Mutating a minibinder against the PUA domain of an rRNA methyltransferase

The target was the PUA domain of ribosomal RNA large subunit methyltransferase I from Vibrio cholerae serotype O1.

Target sequence: TPAIYLVKGRDKSLRRKHPWVFSRGISKVEGTPKLGETVDVYSFEGKWLAKAAYSPHSQITARVWSFEQEPIDRDFF

Starting binder sequence: ESELERMLRRFEKAMDIFDEAEDLGLSSFIDKRKSRYDSFSARLEKIDQNGGNMSPEDEELFKALDAFVDDLERLLKKALQ

Predicted structure:
């Protein structure tokens, strides 16, 4: 469930060939993701954008490895 | 601030310039420079993954990156005149 939310407008800078998220481009971190843990990447507005590997002590704080959302298998309850 | 942090800020400028060029439809500007852009990106990522430890070869990389970014700024300004 760990997630990061981008600063407003930074979703437009998230490119397939440059899948970096800099620490200063993150507005909010949900949970306590550890080094190498997968996080969901959301726009400022909450739109899902990507999955990334998290690096809490790096200037390149997240490196995207998938722009394809996994099939939903959440409980309805 | 570490030298890697400074260079990543410089490269972010290159990313901004490529974003602007794409928004303006300047495909030739991007295509001519993409190989070097990607090379800088990969090398900076490798240094970051190694904890930001610099080698003597990295000093030459940083000088080349500074020059590359300066050229991007100048050439984009020219393309918009």

All structures and binding outcomes here were computed, and none was measured.

In the first trial, following Glu12Asp and Ser41Thr, the target was predicted to be bound about as well as by the parent, the starting design. On binder helix 1, Asp12 kept the salt bridge to target Arg10 and the packing against target Phe22. On helix 2, Thr41 traded a hydrogen bond to target His18 for packing against that residue and target Trp20. Neither mutation was kept.

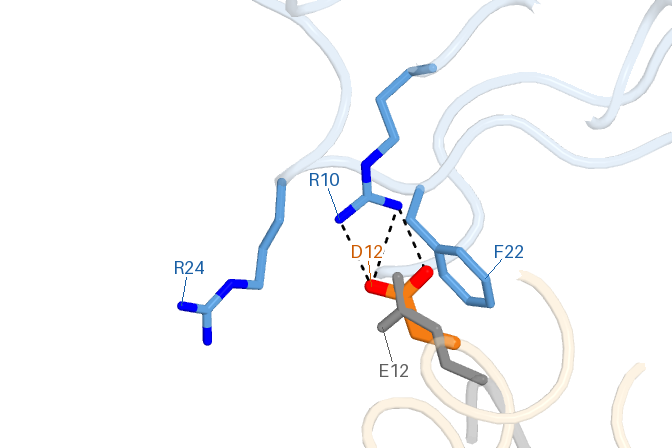
Glu12Asp is shown with target Arg10, Phe22 and Arg24, the old side chain in gray, the new in orange and target residues in blue. Only one of the repeated predictions is pictured each time, with dashes for its possible hydrogen bonds; only those that persist from model to model count as bonds in the text.

Owing to Glu5Asp, binder helix 1 carried a shorter acid, and the modelled complex stayed about as strong as before. Asp5 still lay against target Gln59 and added a hydrogen bond to it, while binder Glu45 stopped packing against target Arg63. The parent was retained.

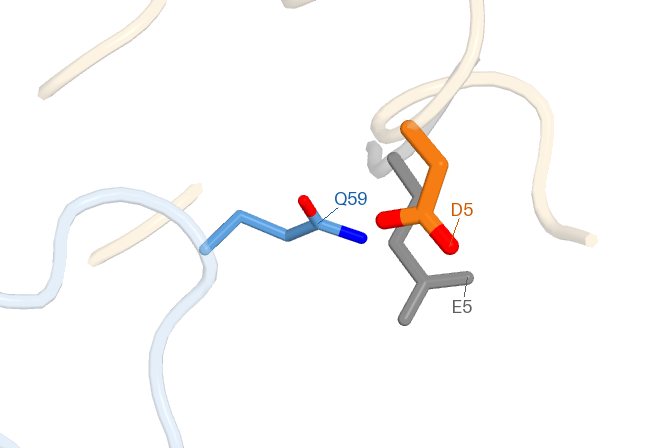
Glu5Asp is shown with target Gln59.

After Tyr37Lys, the binder showed roughly the parent's predicted affinity. The tyrosine on helix 2 had rested against target His18, whereas the lysine found no lasting partner, suggesting that this ring contact contributed little. The mutation was set aside.

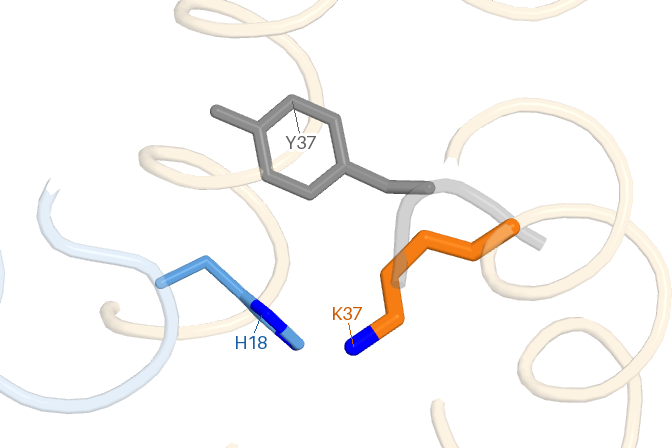
Tyr37Lys is shown with target His18.

The next trial modified the binder through Leu8Val and Phe18Glu, and its predicted affinity fell. Binder Leu8 had nestled against target Phe22, Gln59 and Ile60, while binder Phe18 had made no stable target contact. The variant could not be placed reliably and was dropped. Valine may have underfilled a hydrophobic patch, or the glutamate may have disturbed the binder's own packing.

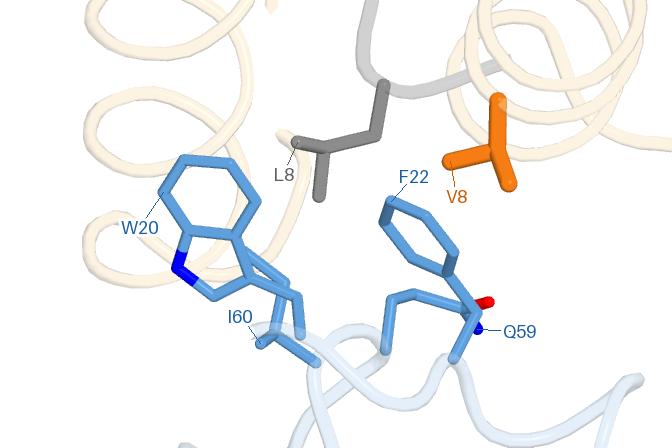
Leu8Val is shown with target Trp20, Phe22, Gln59 and Ile60.

Asp38Gln was evaluated next, and the result was modelled to bind about as tightly as the parent. The aspartate on helix 2 had only grazed target His18, and the glutamine made no persistent contact, so there was apparently little to lose. The parent stood.

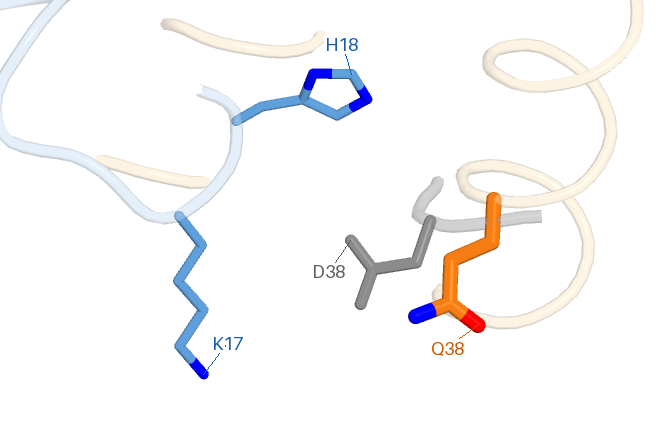
Asp38Gln is shown with target Lys17 and His18.

Following Glu45Leu, the target was expected to be bound about as well as by the parent. The glutamate on helix 2 had packed against target Trp20 and Arg63 and formed a salt bridge with the latter. Leucine kept the packing and also reached target Ile60, perhaps offsetting the lost charge pair. It was not adopted.

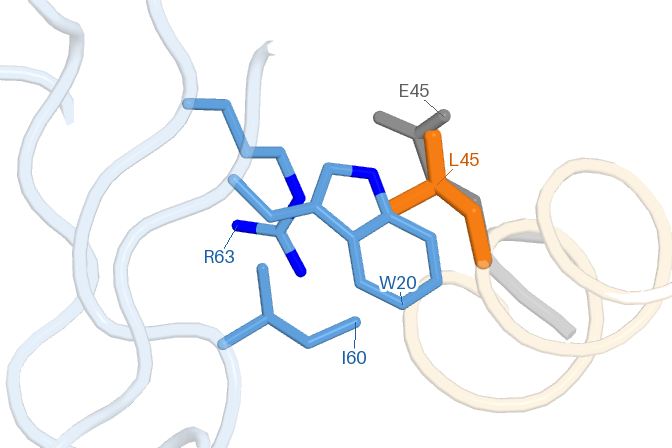
Glu45Leu is shown with target Trp20, Ile60 and Arg63.

With Arg9Leu and Phe18Asp, the computed strength of the complex stayed much as before. Leu9 removed a positive charge from beside target Arg24 but hardly reached that residue, and binder Asp18 formed a salt bridge with target Arg15. Binder Glu5 also paired with target Arg24. Better charge matching brought no clear benefit, and both mutations were left behind.

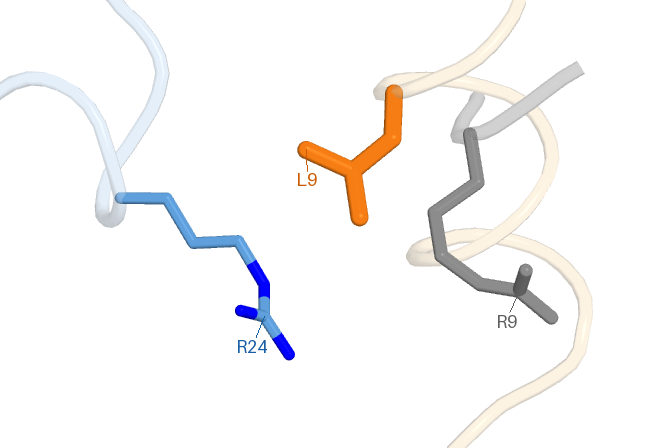
Arg9Leu is shown with target Arg24.

After Glu45Lys, predicted affinity was on a par with the parent's. Lysine gave up the salt bridge to target Arg63 and lay against target Pro19 and Trp20. The binder shifted, and its Asp16 paired with target Arg10 and Arg24, which may have compensated. The parent remained unchanged.

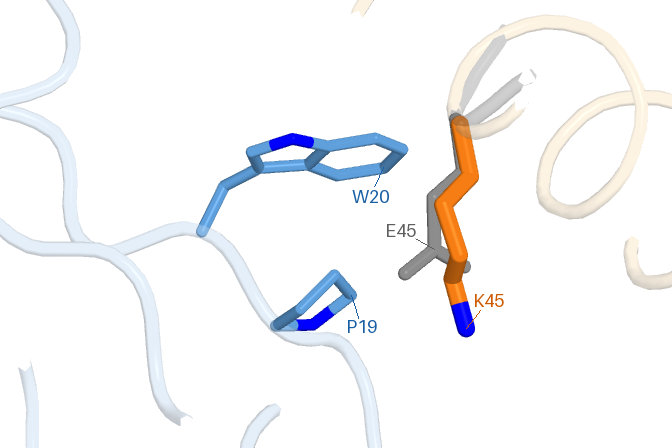
Glu45Lys is shown with target Pro19 and Trp20, the old binder overlaid on the new pose.

The binder was then modified through Glu12Asp alone, and its predicted affinity held steady. The shorter acid preserved the contacts with target Arg10 and Phe22 and added a salt bridge to target Arg24. Surface charge pairs often yield little because water competes for both partners, as may have happened here. Glu12 stayed.

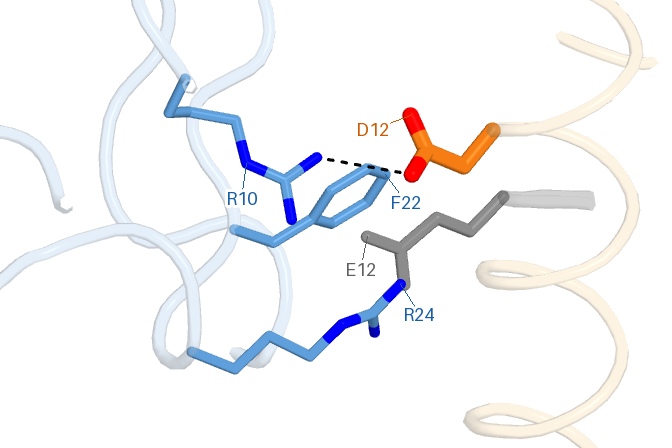
Glu12Asp is shown with target Arg10, Phe22 and Arg24.

The trial of Lys34His gave a binder predicted to be about as tight as the parent. The lysine on helix 2 had no regular partner on the target. The variant's placement was uncertain, however, which left the tie in doubt, and it was not kept.

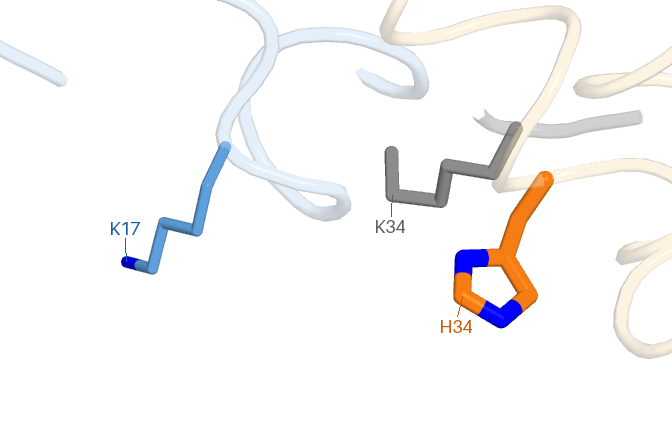
Lys34His is shown with target Lys17.

Following Glu1Met and Asp48Ser, the target was predicted to be bound far better than by the parent. Binder position 1, at the chain's tip, made no lasting target contact in either form. On helix 2, Asp48 had hydrogen-bonded to target Ser58, packed against it and target Ile60, and formed a salt bridge with target Arg63. Ser48 made only a hydrogen bond to that arginine.

The binder also shifted, gaining a backbone hydrogen bond between its Glu5 and target Gln59, and bringing its Met15 against target Ser13 and Arg10. The small, neutral serine may have let helix 1 settle more closely, although neither mutation was tested alone. Both entered the new parent.

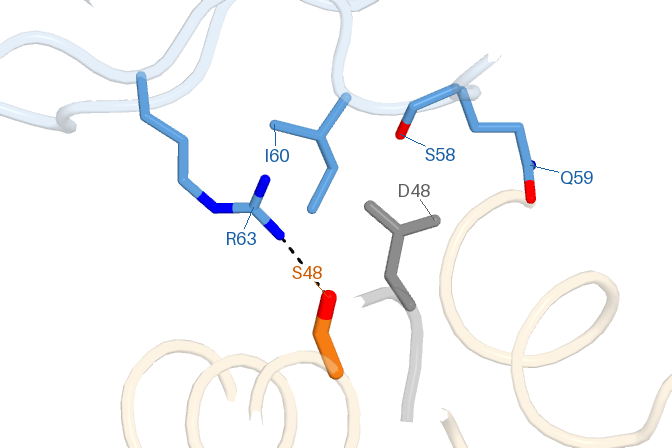
Asp48Ser is shown with target Ser58, Gln59, Ile60 and Arg63.

Owing to Asp19Ala and Glu45Ser, the modelled complex weakened greatly. Binder Asp19 had touched target Lys12 and paired with target Arg16, while binder Glu45 had packed against and hydrogen-bonded to target Trp20 and paired with target Arg63. No dependable arrangement emerged for the variant, which was discarded. Removing charge and bulk from both helices at once was plausibly too costly.

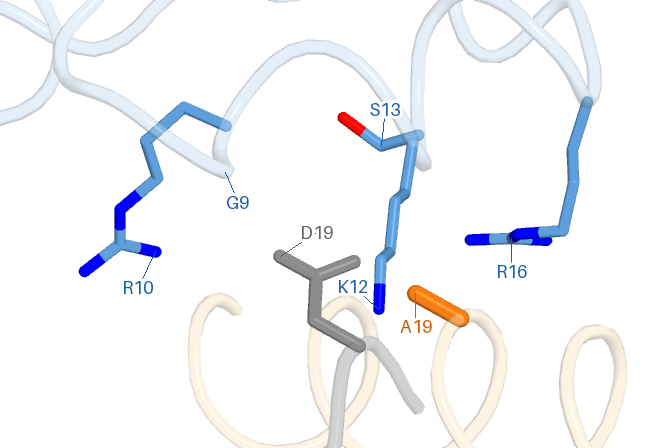
Asp19Ala is shown with target Gly9, Arg10, Lys12, Ser13 and Arg16.

After Leu8Val alone, the binder showed a large loss in predicted affinity. In this parent, Leu8 touched target Trp20, Phe22, Gln59 and Ile60, and with valine the binder could not be positioned with confidence. Valine is shorter and less suited to helices, so it probably failed to fill this largely hydrophobic patch. Leucine was retained.

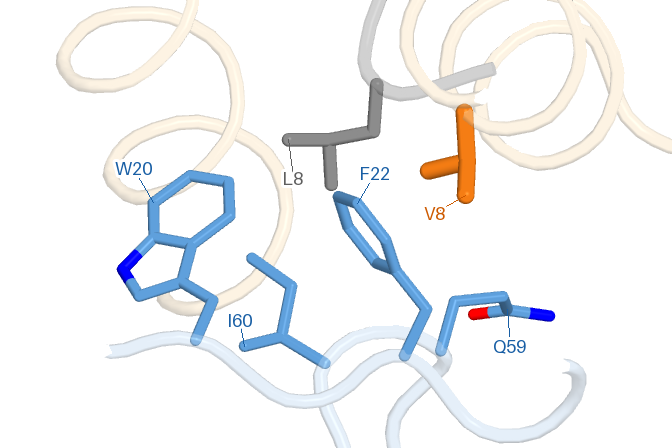
Leu8Val is shown with target Trp20, Phe22, Gln59 and Ile60.

The binder was next modified through Lys78Glu, and its predicted affinity rose. Neither side chain at this helix 3 position engaged the target steadily. Elsewhere, binder Met15 gained packing against target His18 and binder Glu22 paired with target Arg15, while binder Glu12 lost its salt bridge to target Arg10. The contacts offered no direct explanation, though a more negative binder may have suited this basic site. The variant became the parent.

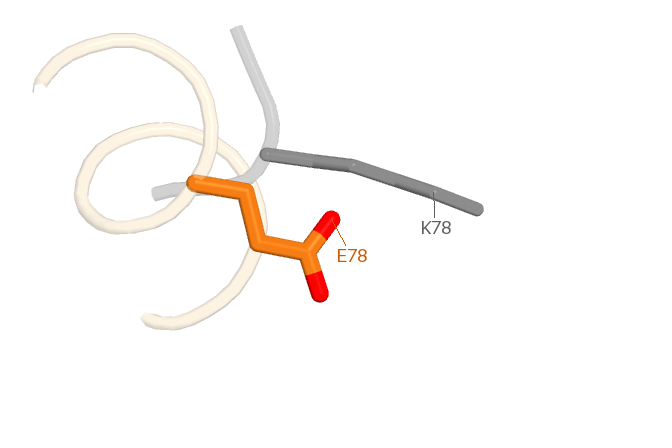
Lys78Glu is shown, with no target residue near enough to draw.

Leu44Ile and Ser48Asp were evaluated together, and the result was modelled as a far looser binder than the parent. Binder Leu44 had leaned on target Trp20, and binder Ser48 had hydrogen-bonded to target Arg63. The variant had no trustworthy placement and was rejected. Restoring the aspartate may have undone the earlier shift, but this trial could not apportion the loss.

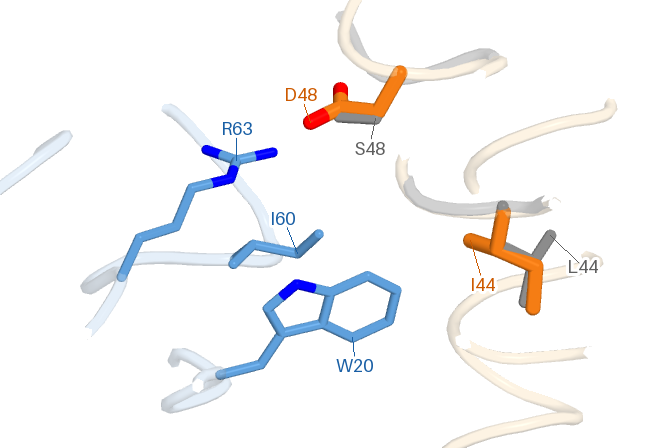
Ser48Asp and Leu44Ile are shown with target Trp20, Ile60 and Arg63, the variant overlaid on the earlier design's pose.

Following Ser27Lys and Leu44Ile, the target was predicted to be bound far better than by the parent. Position 27 on binder helix 2 made no sustained target contact before or after. Ile44 packed against target Trp20 as leucine had, and binder Ser41 now joined it. Isoleucine may have fitted the ring better, though a contribution from Lys27 could not be excluded. The result also pointed to Asp48 as the likelier cause of the preceding loss. Both mutations were carried forward.

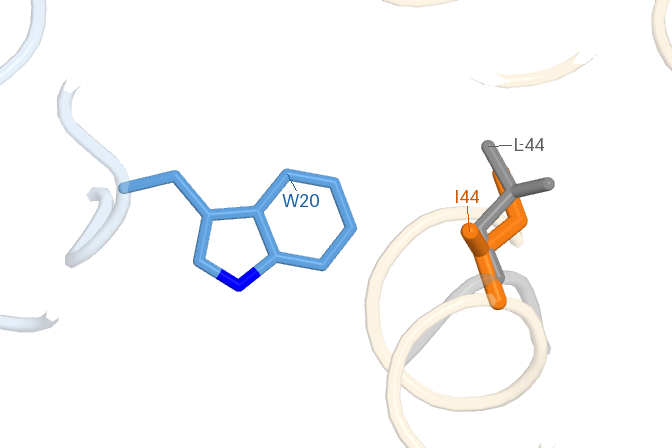
Leu44Ile is shown with target Trp20.

Owing to Ile44Val, the computed complex weakened sharply. Valine still touched target Trp20, but binder Ser41 lost that contact and binder Met15 left target His18. A restored salt bridge between binder Glu12 and target Arg10 did not make up the difference. Isoleucine's extra carbon apparently helped seat the binder, and it was kept.

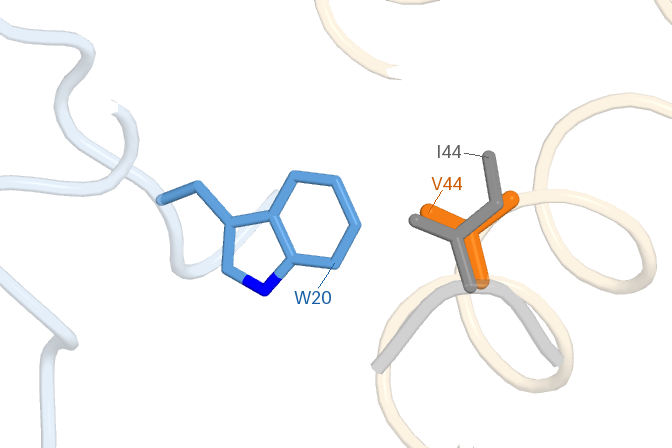
Ile44Val is shown with target Trp20.

The best design overall carried Glu1Met, Ser27Lys, Leu44Ile, Asp48Ser and Lys78Glu. It was predicted to bind far better than the starting design, with a confidently modelled interface.

Final binder sequence: MSELERMLRRFEKAMDIFDEAEDLGLKSFIDKRKSRYDSFSARIEKISQNGGNMSPEDEELFKALDAFVDDLERLLKEALQ

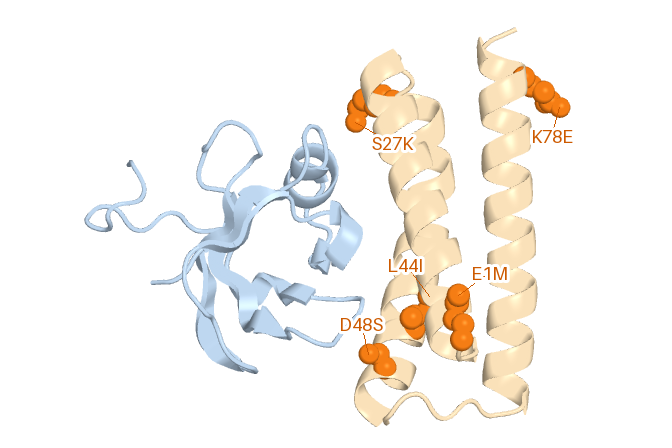
The whole final complex is shown with the target in pale blue, the binder in pale orange and side chains that differ from the start as orange spheres.

The predictions favored a binder that covered target His18, Trp20, Phe22 and Ile60 with hydrophobic side chains, here Leu8, Phe11, Met15 and Ile44. Size mattered at binder positions 8 and 44, where valine was costly. Around this core, binder Asp16, Asp19, Glu22 and Asp23 offered acids to target Arg10, Lys12, Arg15 and Arg16, while binder Glu5 met target Gln59 and binder Glu45 engaged target Trp20 and Arg63. Small, neutral serine appeared preferable to aspartate at binder position 48, and glutamate was favored at position 78, away from the interface.

The changes to avoid, by these predictions, were shortening binder Leu8 or Ile44, stripping binder Asp19 and Glu45 together, and probably restoring Asp48. Simply adding a salt bridge or hydrogen bond was not enough to raise predicted affinity.